The target was prefoldin subunit 5 (PFD5) from Arabidopsis thaliana, part of a co-chaperone that helps newly made actin and tubulin to fold. The site considered here was mostly helical, with a little strand and loop, and it mixed nonpolar, polar and charged side chains.

Target sequence: MASSSSRGEMEKMGIDQLKALKEQADLEVNLLQDSLNNIRTATVRLDAAAAALNDLSLRPQGKKMLVPLTASLYVPGTLDEADKVLVDIGTGYFIEKTMDDGKDYCQRKINLLKSNFDQLFEVAAKKKSVADEAGMVLQAKVKQLTAATTS

Starting antibody Fv: VH: EVQLVESGGGLVRPGRSLRLSCTVSGFTFGDYAMSWVRQAPGKGLEWISFIRSKTYGGYTYYAASVKGRFTISRDDSKNIAYLQMNSLKTEDTAVYYCARDETYGIYWEGYFDLWGQGTTVTVSS VL: DIQMTQSPSSLSASVGDRVTITCRTSQGISDALAWYQQKPGKAPKLLIFDASSLESGVPSRFSGSGSGTVFTLTISSLQPEDFAAYYCQQFNSYPLTFGQGTRLEIK

Folding the sequences together gives this model.
Amino acid sequence: MASSSSRGEMEKMGIDQLKALKEQADLEVNLLQDSLNNIRTATVRLDAAAAALNDLSLRPQGKKMLVPLTASLYVPGTLDEADKVLVDIGTGYFIEKTMDDGKDYCQRKINLLKSNFDQLFEVAAKKKSVADEAGMVLQAKVKQLTAATTS
Amino acid sequence: EVQLVESGGGLVRPGRSLRLSCTVSGFTFGDYAMSWVRQAPGKGLEWISFIRSKTYGGYTYYAASVKGRFTISRDDSKNIAYLQMNSLKTEDTAVYYCARDETYGIYWEGYFDLWGQGTTVTVSS
Amino acid sequence: DIQMTQSPSSLSASVGDRVTITCRTSQGISDALAWYQQKPGKAPKLLIFDASSLESGVPSRFSGSGSGTVFTLTISSLQPEDFAAYYCQQFNSYPLTFGQGTRLEIK
Repeated sequence: MASSSSRGEMEKMGIDQLKALKEQADLEVNLLQDSLNNIRTATVRLDAAAAALNDLSLRPQGKKMLVPLTASLYVPGTLDEADKVLVDIGTGYFIEKTMDDGKDYCQRKINLLKSNFDQLFEVAAKKKSVADEAGMVLQAKVKQLTAATTS
Repeated sequence: EVQLVESGGGLVRPGRSLRLSCTVSGFTFGDYAMSWVRQAPGKGLEWISFIRSKTYGGYTYYAASVKGRFTISRDDSKNIAYLQMNSLKTEDTAVYYCARDETYGIYWEGYFDLWGQGTTVTVSS
Repeated sequence: DIQMTQSPSSLSASVGDRVTITCRTSQGISDALAWYQQKPGKAPKLLIFDASSLESGVPSRFSGSGSGTVFTLTISSLQPEDFAAYYCQQFNSYPLTFGQGTRLEIK
């Protein structure tokens, strides 16, 4: 990631340069926030799927009730084998897993998403800081210019 | 079709620089994370760097063996990934592969379903 | 860093044999393991991901198993085109790491 300008370096920039910097930073922050929201949503769905798989694995053989539990976990009304499920991998494709393998898969994906969220959040926070600082310097420059011309 | 083509390898003396290119065709390059993986003569594979899509901040990561000397970048408008290699050492002698990271939406997994043919970098006095 | 150790480092086998290659990790990686085949002078080719999932277009004689710290790649009936080097790779955490490789030779 390229370094952000410091406040002192921003104060050397012209008004048009600051506007362009702020506009680009704002756009990038919006895209990153959308990506963060997507990660959060997927994490919630996987948490729900893992919980449902845990509940299913606690049931005795022959007494199972197979229902759709979440958007990420789809269990057909009839299984060929009582210990297998179809897992939504988030692309519209489903893969067959044992219940234990499905729980492990969900947990690994949750851990991956948590790590990805943390990294992306840090990038978004830094970019937001650049946008906010550019906005503050821009406002100060406009105010100084306006004061100079009305005096 | 779908392919990755590396270029820019060659013979270079220690301490010099070289830039590798990975030209992408047949898929939407901007959606994928990309990695560089190298293989020294007669040796195994070593992952050295990745770059994420710009949608996910263009985040880069480097193996300790190259951190501070190599820089990965991408130009999505040209469908090219780059590896800038500075301060080259004899230990950097290898075939360099670019590889596509398998990606499922917001997952960038870290295993590679598509590889280029490789480009050879030889660093010797 | 997660260390990956393959065994054996090389082996010889005949066409039709069942071959097993083992990959051990220095810490648990759940099922975040891939297997690659590399023929001389060629790029690696993905065979298995998520420890046991077969990549599209890979023959069904290849299979993977394992979880945690011990993983295996099995070729159920060795064919002449399977003569290659094989690598395991973890993708649980960065840096991504590969095993040292296993060279499979016919005979």

All structures were generated by a model, and the effects on binding were predicted from those interfaces rather than measured. Numbering runs sequentially along each chain. Antibody residues are marked VH or VL, and unmarked residues belong to the target.

## Mutant 1: VH T55A

The starting design, which served as the current lead, had no reliable placement on the target, so its contacts were unknown. VH T55A, in CDR-H2, ranked level with it and was not kept. The alanine formed a backbone hydrogen bond with S35, an interaction that needs no particular side chain.

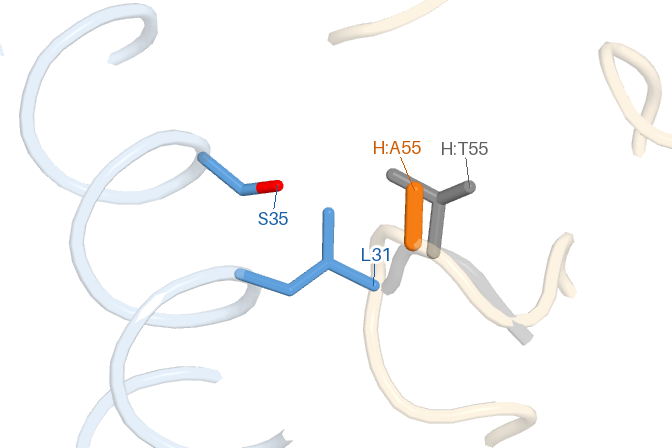
VH T55A beside L31 and S35, with the old side chain gray, the new one orange and target residues blue. Dashes in these pictures mark polar contacts in a single prediction; the text goes by what most predictions agree on, which may be fewer bonds.

## Mutant 2: VH T55A and T103D

The same alanine was paired with VH T103D in CDR-H3, again with no known contacts for the old residues. The pair was predicted to be harmless but no help, and the current lead stayed. The antibody still could not be placed with confidence.

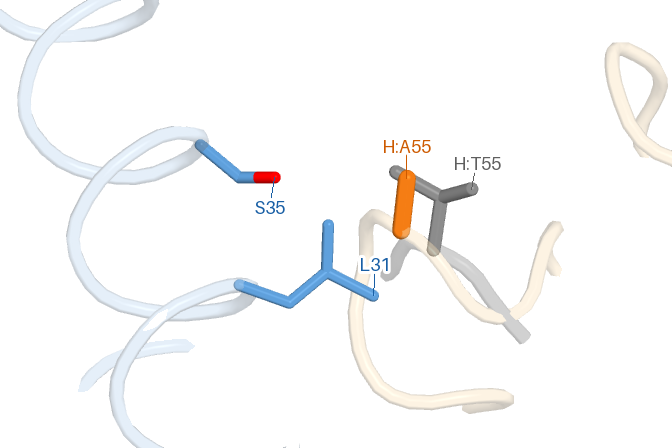
VH T55A with target residues L31 and S35.

## Mutant 3: VL D31S, D50E and N92L

Each VL CDR of the still unplaced antibody received a substitution: VL D31S, VL D50E and VL N92L. This mutant scored above the start and became the current lead.

VL E50 formed salt bridges with K97 and R108 and lay against I95 and Y105. VL L92 rested on R108, while VL S31 only grazed K97 and D101. A long acidic side chain plausibly suited this basic patch, but the gain could not be assigned to any one substitution.

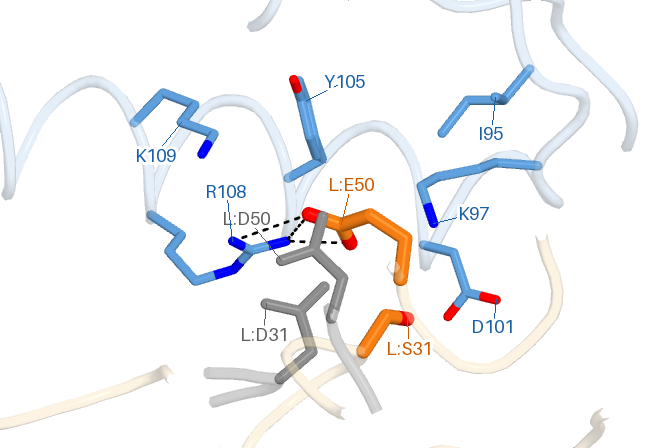
VL D50E and VL D31S with I95, K97, D101, Y105, R108 and K109.

## Mutant 4: VH Y59I and E102R, VL L92N

VH Y59I replaced a tyrosine resting on Q119, and VH E102R reversed the charge of a residue with no lasting contact. VL L92N restored the original asparagine beside R108. Together they ranked higher and were carried forward.

VH I59 reached V123 as well as Q119, VH R102 met Y93, and VL N92 kept only a faint contact with R108. Branched, nonpolar isoleucine may have suited the helix surface around V123, although its effect was not isolated.

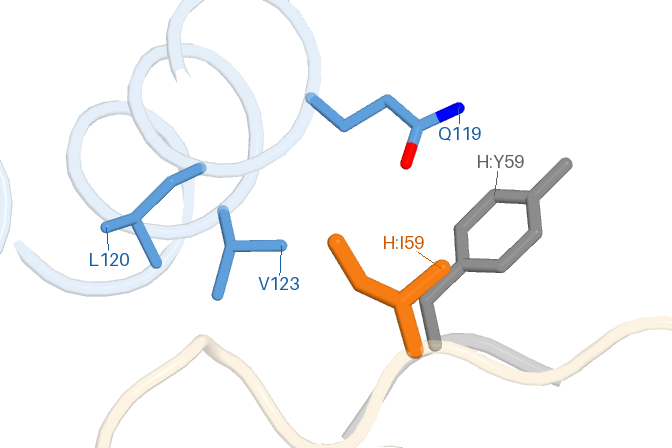
VH Y59I with Q119, L120 and V123.

## Mutant 5: VH R52L

In CDR-H2, VH R52 hydrogen-bonded to N116 and Q119. Replacing it with leucine was predicted to be harmful, so the arginine stayed.

Leucine made no persistent contact. Nearby, VH Y56 lost its packing against S35 and I39, and VH I59 traded Q119 for L120. The shorter, nonpolar side chain probably could neither engage the target's amides nor support the loop in the same way.

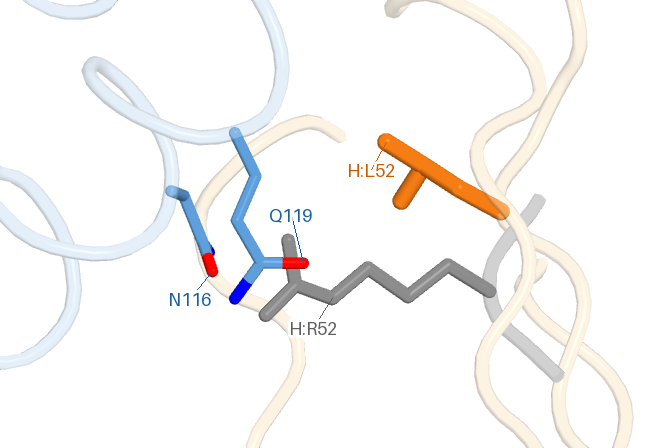
VH R52L with N116 and Q119.

## Mutant 6: VH T55A, VL S53I

VH T55A, at a residue with a backbone hydrogen bond to S35, was combined with VL S53I, at a CDR-L2 serine that brushed I95. The mutant scored about the same as the current lead and was set aside.

The backbone bond survived, and VL I53 settled against I95. However, VL F49 moved from I95 to Y93, so one nonpolar contact may simply have replaced another.

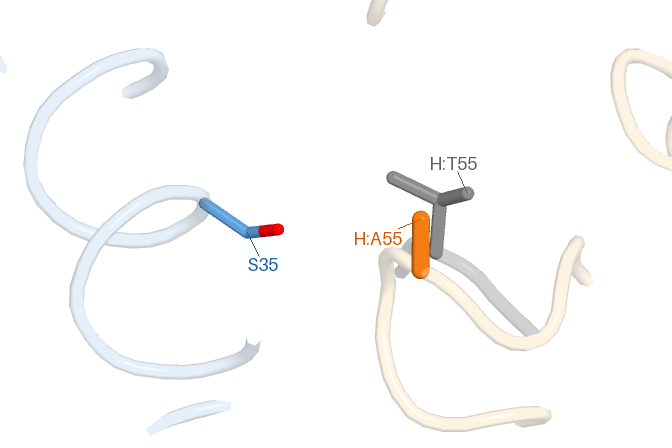
VH T55A with target residue S35.

## Mutant 7: VH T55A and R102E, VL E50D

Here VH T55A, beside S35, came with two reversions. VH R102E removed the arginine lying on Y93, and VL E50D shortened the glutamate that touched I95 and Y105 and paired with K97 and R108. The ranking hardly moved, and the current lead remained.

VL D50 kept both salt bridges but lost the packing, and VH E102 only skimmed T91. Meanwhile VH A55 gained L31, and VH E109 formed a salt bridge with R108. These gains and losses may have cancelled.

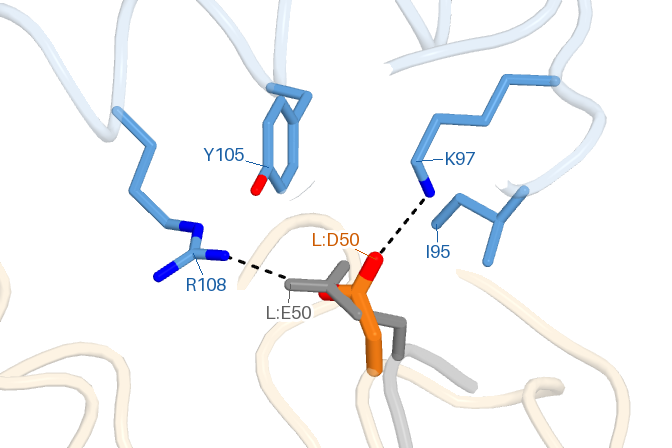
VL E50D with I95, K97, Y105 and R108.

## Mutant 8: VH Y104E

VH Y104, in CDR-H3, made only glancing contact with G90 and T91. Glutamate in its place was predicted to be harmless, with no advantage to carry forward. It just reached T91, suggesting that this peripheral position had little need of an aromatic ring.

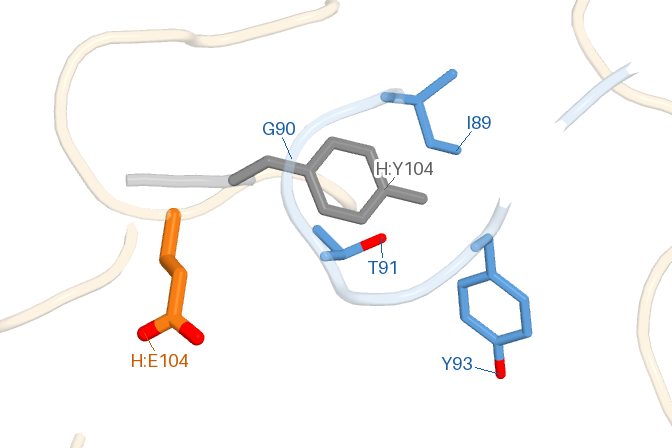
VH Y104E with I89, G90, T91 and Y93.

## Mutant 9: VH Y61E and T103D

VH Y61E in the framework and VH T103D in CDR-H3 put acids at positions lacking stable target contacts. The pair was predicted to be helpful, and this mutant became the current lead.

The new contacts were faint: VH E61 with Q119, and VH D103 with I89 and T91. Elsewhere, VH I106 and VH Y107 gained backbone hydrogen bonds to N116, and VH Y107 met L112. The benefit may therefore have come indirectly, through a better seated CDR-H3. Neither substitution was tested alone.

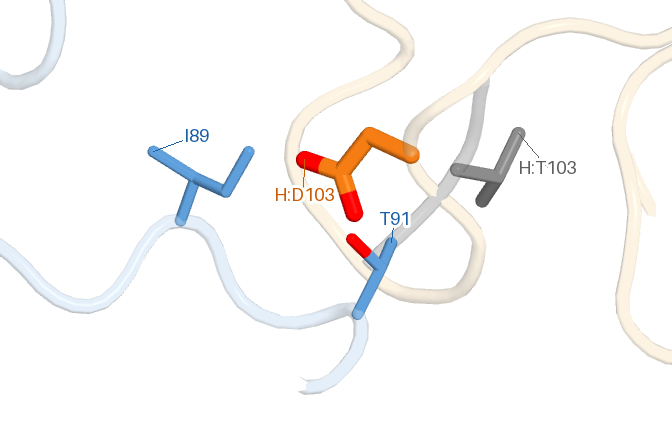
VH T103D with I89 and T91.

## Mutant 10: VH D103G and G105D

VH D103G removed the aspartate that brushed I89 and T91, while VH G105D added one at a position with no consistent contact. This mutant scored below the current lead and was dropped.

VH G103 grazed T91, and VH D105 found no partner. Both VH R52 and VH I106 lost hydrogen bonds to N116. Because glycine allows backbone shapes that other residues disfavor, moving it may have reshaped the loop.

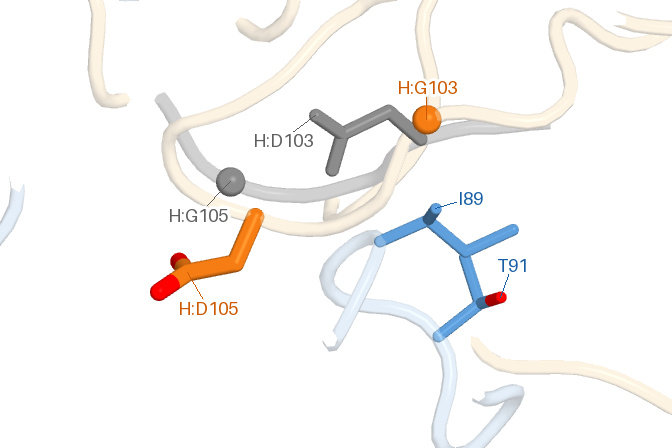
VH D103G and VH G105D with I89 and T91.

## Mutant 11: VH G58Y

VH G58Y added a large ring at a CDR-H2 position with no regular target contact. It ranked alongside the current lead and was not adopted.

The tyrosine also stayed clear of the target. Its neighbors gained packing against L31 and L120, perhaps offsetting lost hydrogen bonds to N38 and N116.

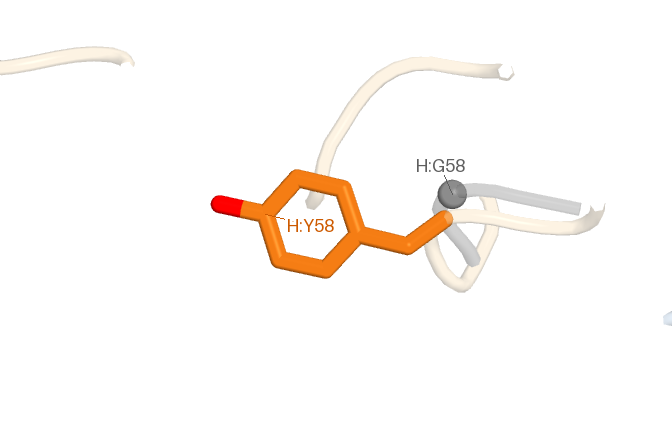
VH G58Y, with no target residue close enough to be drawn.

## Mutant 12: VL A32W and F49V

VL A32W enlarged a small residue lying against R108, and VL F49V shrank a framework residue lying against I89 and I95. The combination ranked lower and was discarded.

VL W32 still touched R108, but VL V49 lost contact and the antibody shifted on the target. VH R102 now paired with E81 while approaching the like-charged K84, and VH Y107 lost L46 and its bond to N116. Added bulk, lost aromatic packing or both could have been responsible.

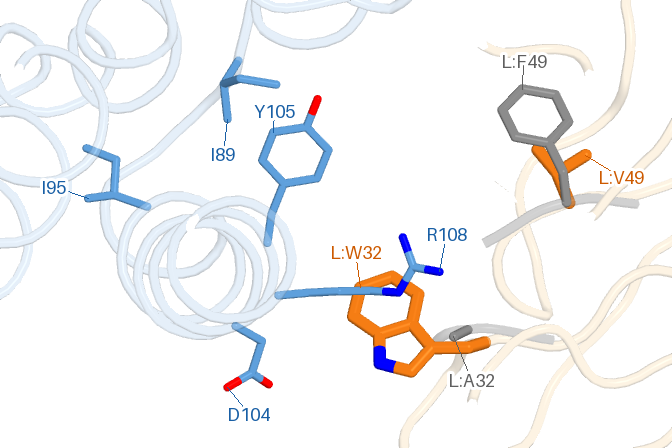
VL A32W and VL F49V with I89, I95, D104, Y105 and R108.

## Mutant 13: VH T55A and R102E, VL E50D

VH T55A, VH R102E and VL E50D were tried again, now on mutant 9. There, VH T55 bonded to S35, VH R102 rested on T91, and VL E50 touched I95 and Y105 and paired with R108. The set scored slightly below the current lead and was not kept.

VH A55 retained its backbone bond. VL D50 bridged to K97 and R108 and kept Y105 but lost I95, while VH E102 scarcely reached T91. Reduced packing might explain the small decline, though the same set had been harmless in mutant 7.

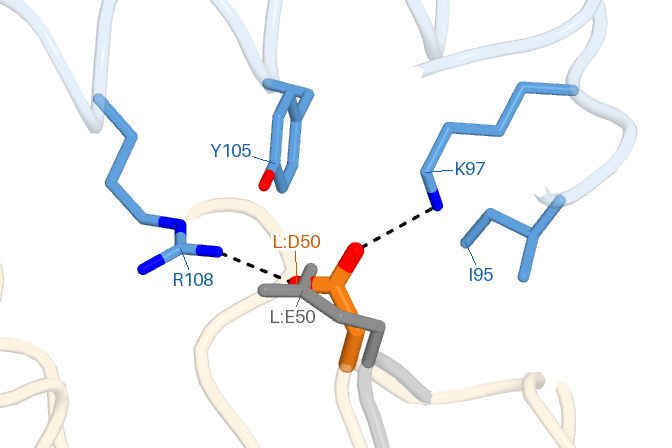
VL E50D with target residues I95, K97, Y105 and R108.

## Mutant 14: VH T55A and G58Y, VL L96Y

VH T55A, at the backbone bond to S35, was joined by VH G58Y and VL L96Y, whose old residues had no sustained target contact. The mutant ranked slightly higher and became the current lead.

Neither tyrosine engaged the target. VH A55 kept its bond and, with VH K54, gained L31. VH Y56 gained L120 but lost I39 and its bond to N38, and VH R52 lost its bond to N116. These exchanges did not clearly explain the small gain, and both VH substitutions had been neutral alone in earlier mutants.

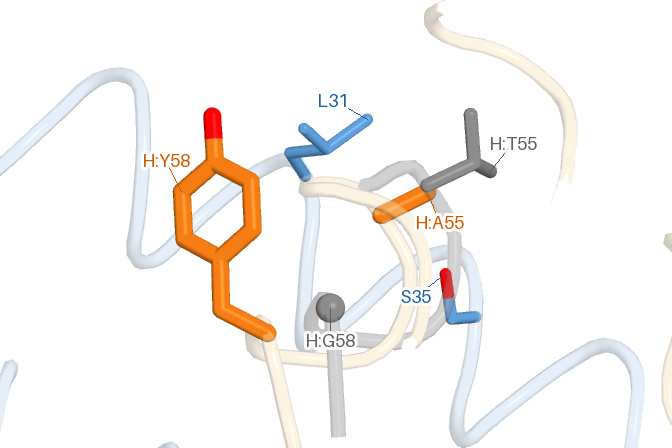
VH T55A and VH G58Y with L31 and S35.

## Mutant 15: VH Y56L

VH Y56 lay against S35 and L120. Substituting leucine was predicted to be harmless but brought no gain, so the tyrosine stayed.

Leucine only brushed I39 and L120, while VH R52 recovered its bond to N116. Adjustments elsewhere may have compensated for the missing ring.

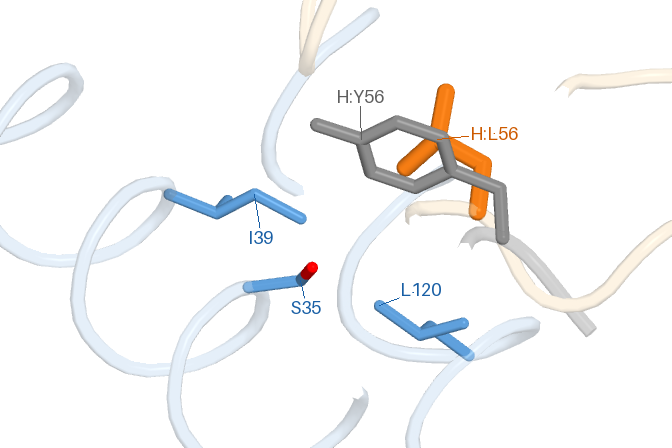
VH Y56L with S35, I39 and L120.

## The final design and what the predictions favored

Mutant 14 was the best design overall and ranked far higher than the start, with a moderately confident predicted interface. It carried VH T55A, G58Y, Y59I, Y61E, E102R and T103D, together with VL D31S, D50E and L96Y.

Final sequence: VH: EVQLVESGGGLVRPGRSLRLSCTVSGFTFGDYAMSWVRQAPGKGLEWISFIRSKAYGYITEYAASVKGRFTISRDDSKNIAYLQMNSLKTEDTAVYYCARDRDYGIYWEGYFDLWGQGTTVTVSS VL: DIQMTQSPSSLSASVGDRVTITCRTSQGISSALAWYQQKPGKAPKLLIFEASSLESGVPSRFSGSGSGTVFTLTISSLQPEDFAAYYCQQFNSYPYTFGQGTRLEIK

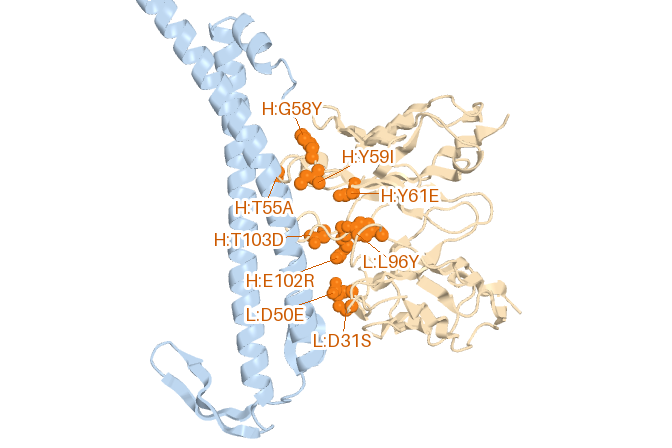
The final complex, with the target pale blue, the binder pale orange and side chains that differ from the start as orange spheres.

The predictions favored large nonpolar and aromatic CDR-H3 residues against the target's helices. VH I106, VH Y107 and VH W108 together covered I39, L46, L113 and L120, and the first two made backbone hydrogen bonds to N116. CDR-H2 extended this surface, with small VH A55 at L31 and S35 and branched VH I59 at Q119, L120 and V123.

At the basic patch, the models favored acids: VH E109 paired with R108 and K109, and VL E50 paired with R108 while lying against Y105. Around them, polar VL S30 bonded to D104, small VL A32 met R108, and aromatic VL F49 covered I89.

The predictions tolerated VH Y104E and VH Y56L. They argued against leucine in place of VH R52, even though that arginine's bond to N116 was dispensable. They also disfavored swapping VH D103 with VH G105, or combining a bulky VL 32 with a smaller VL 49.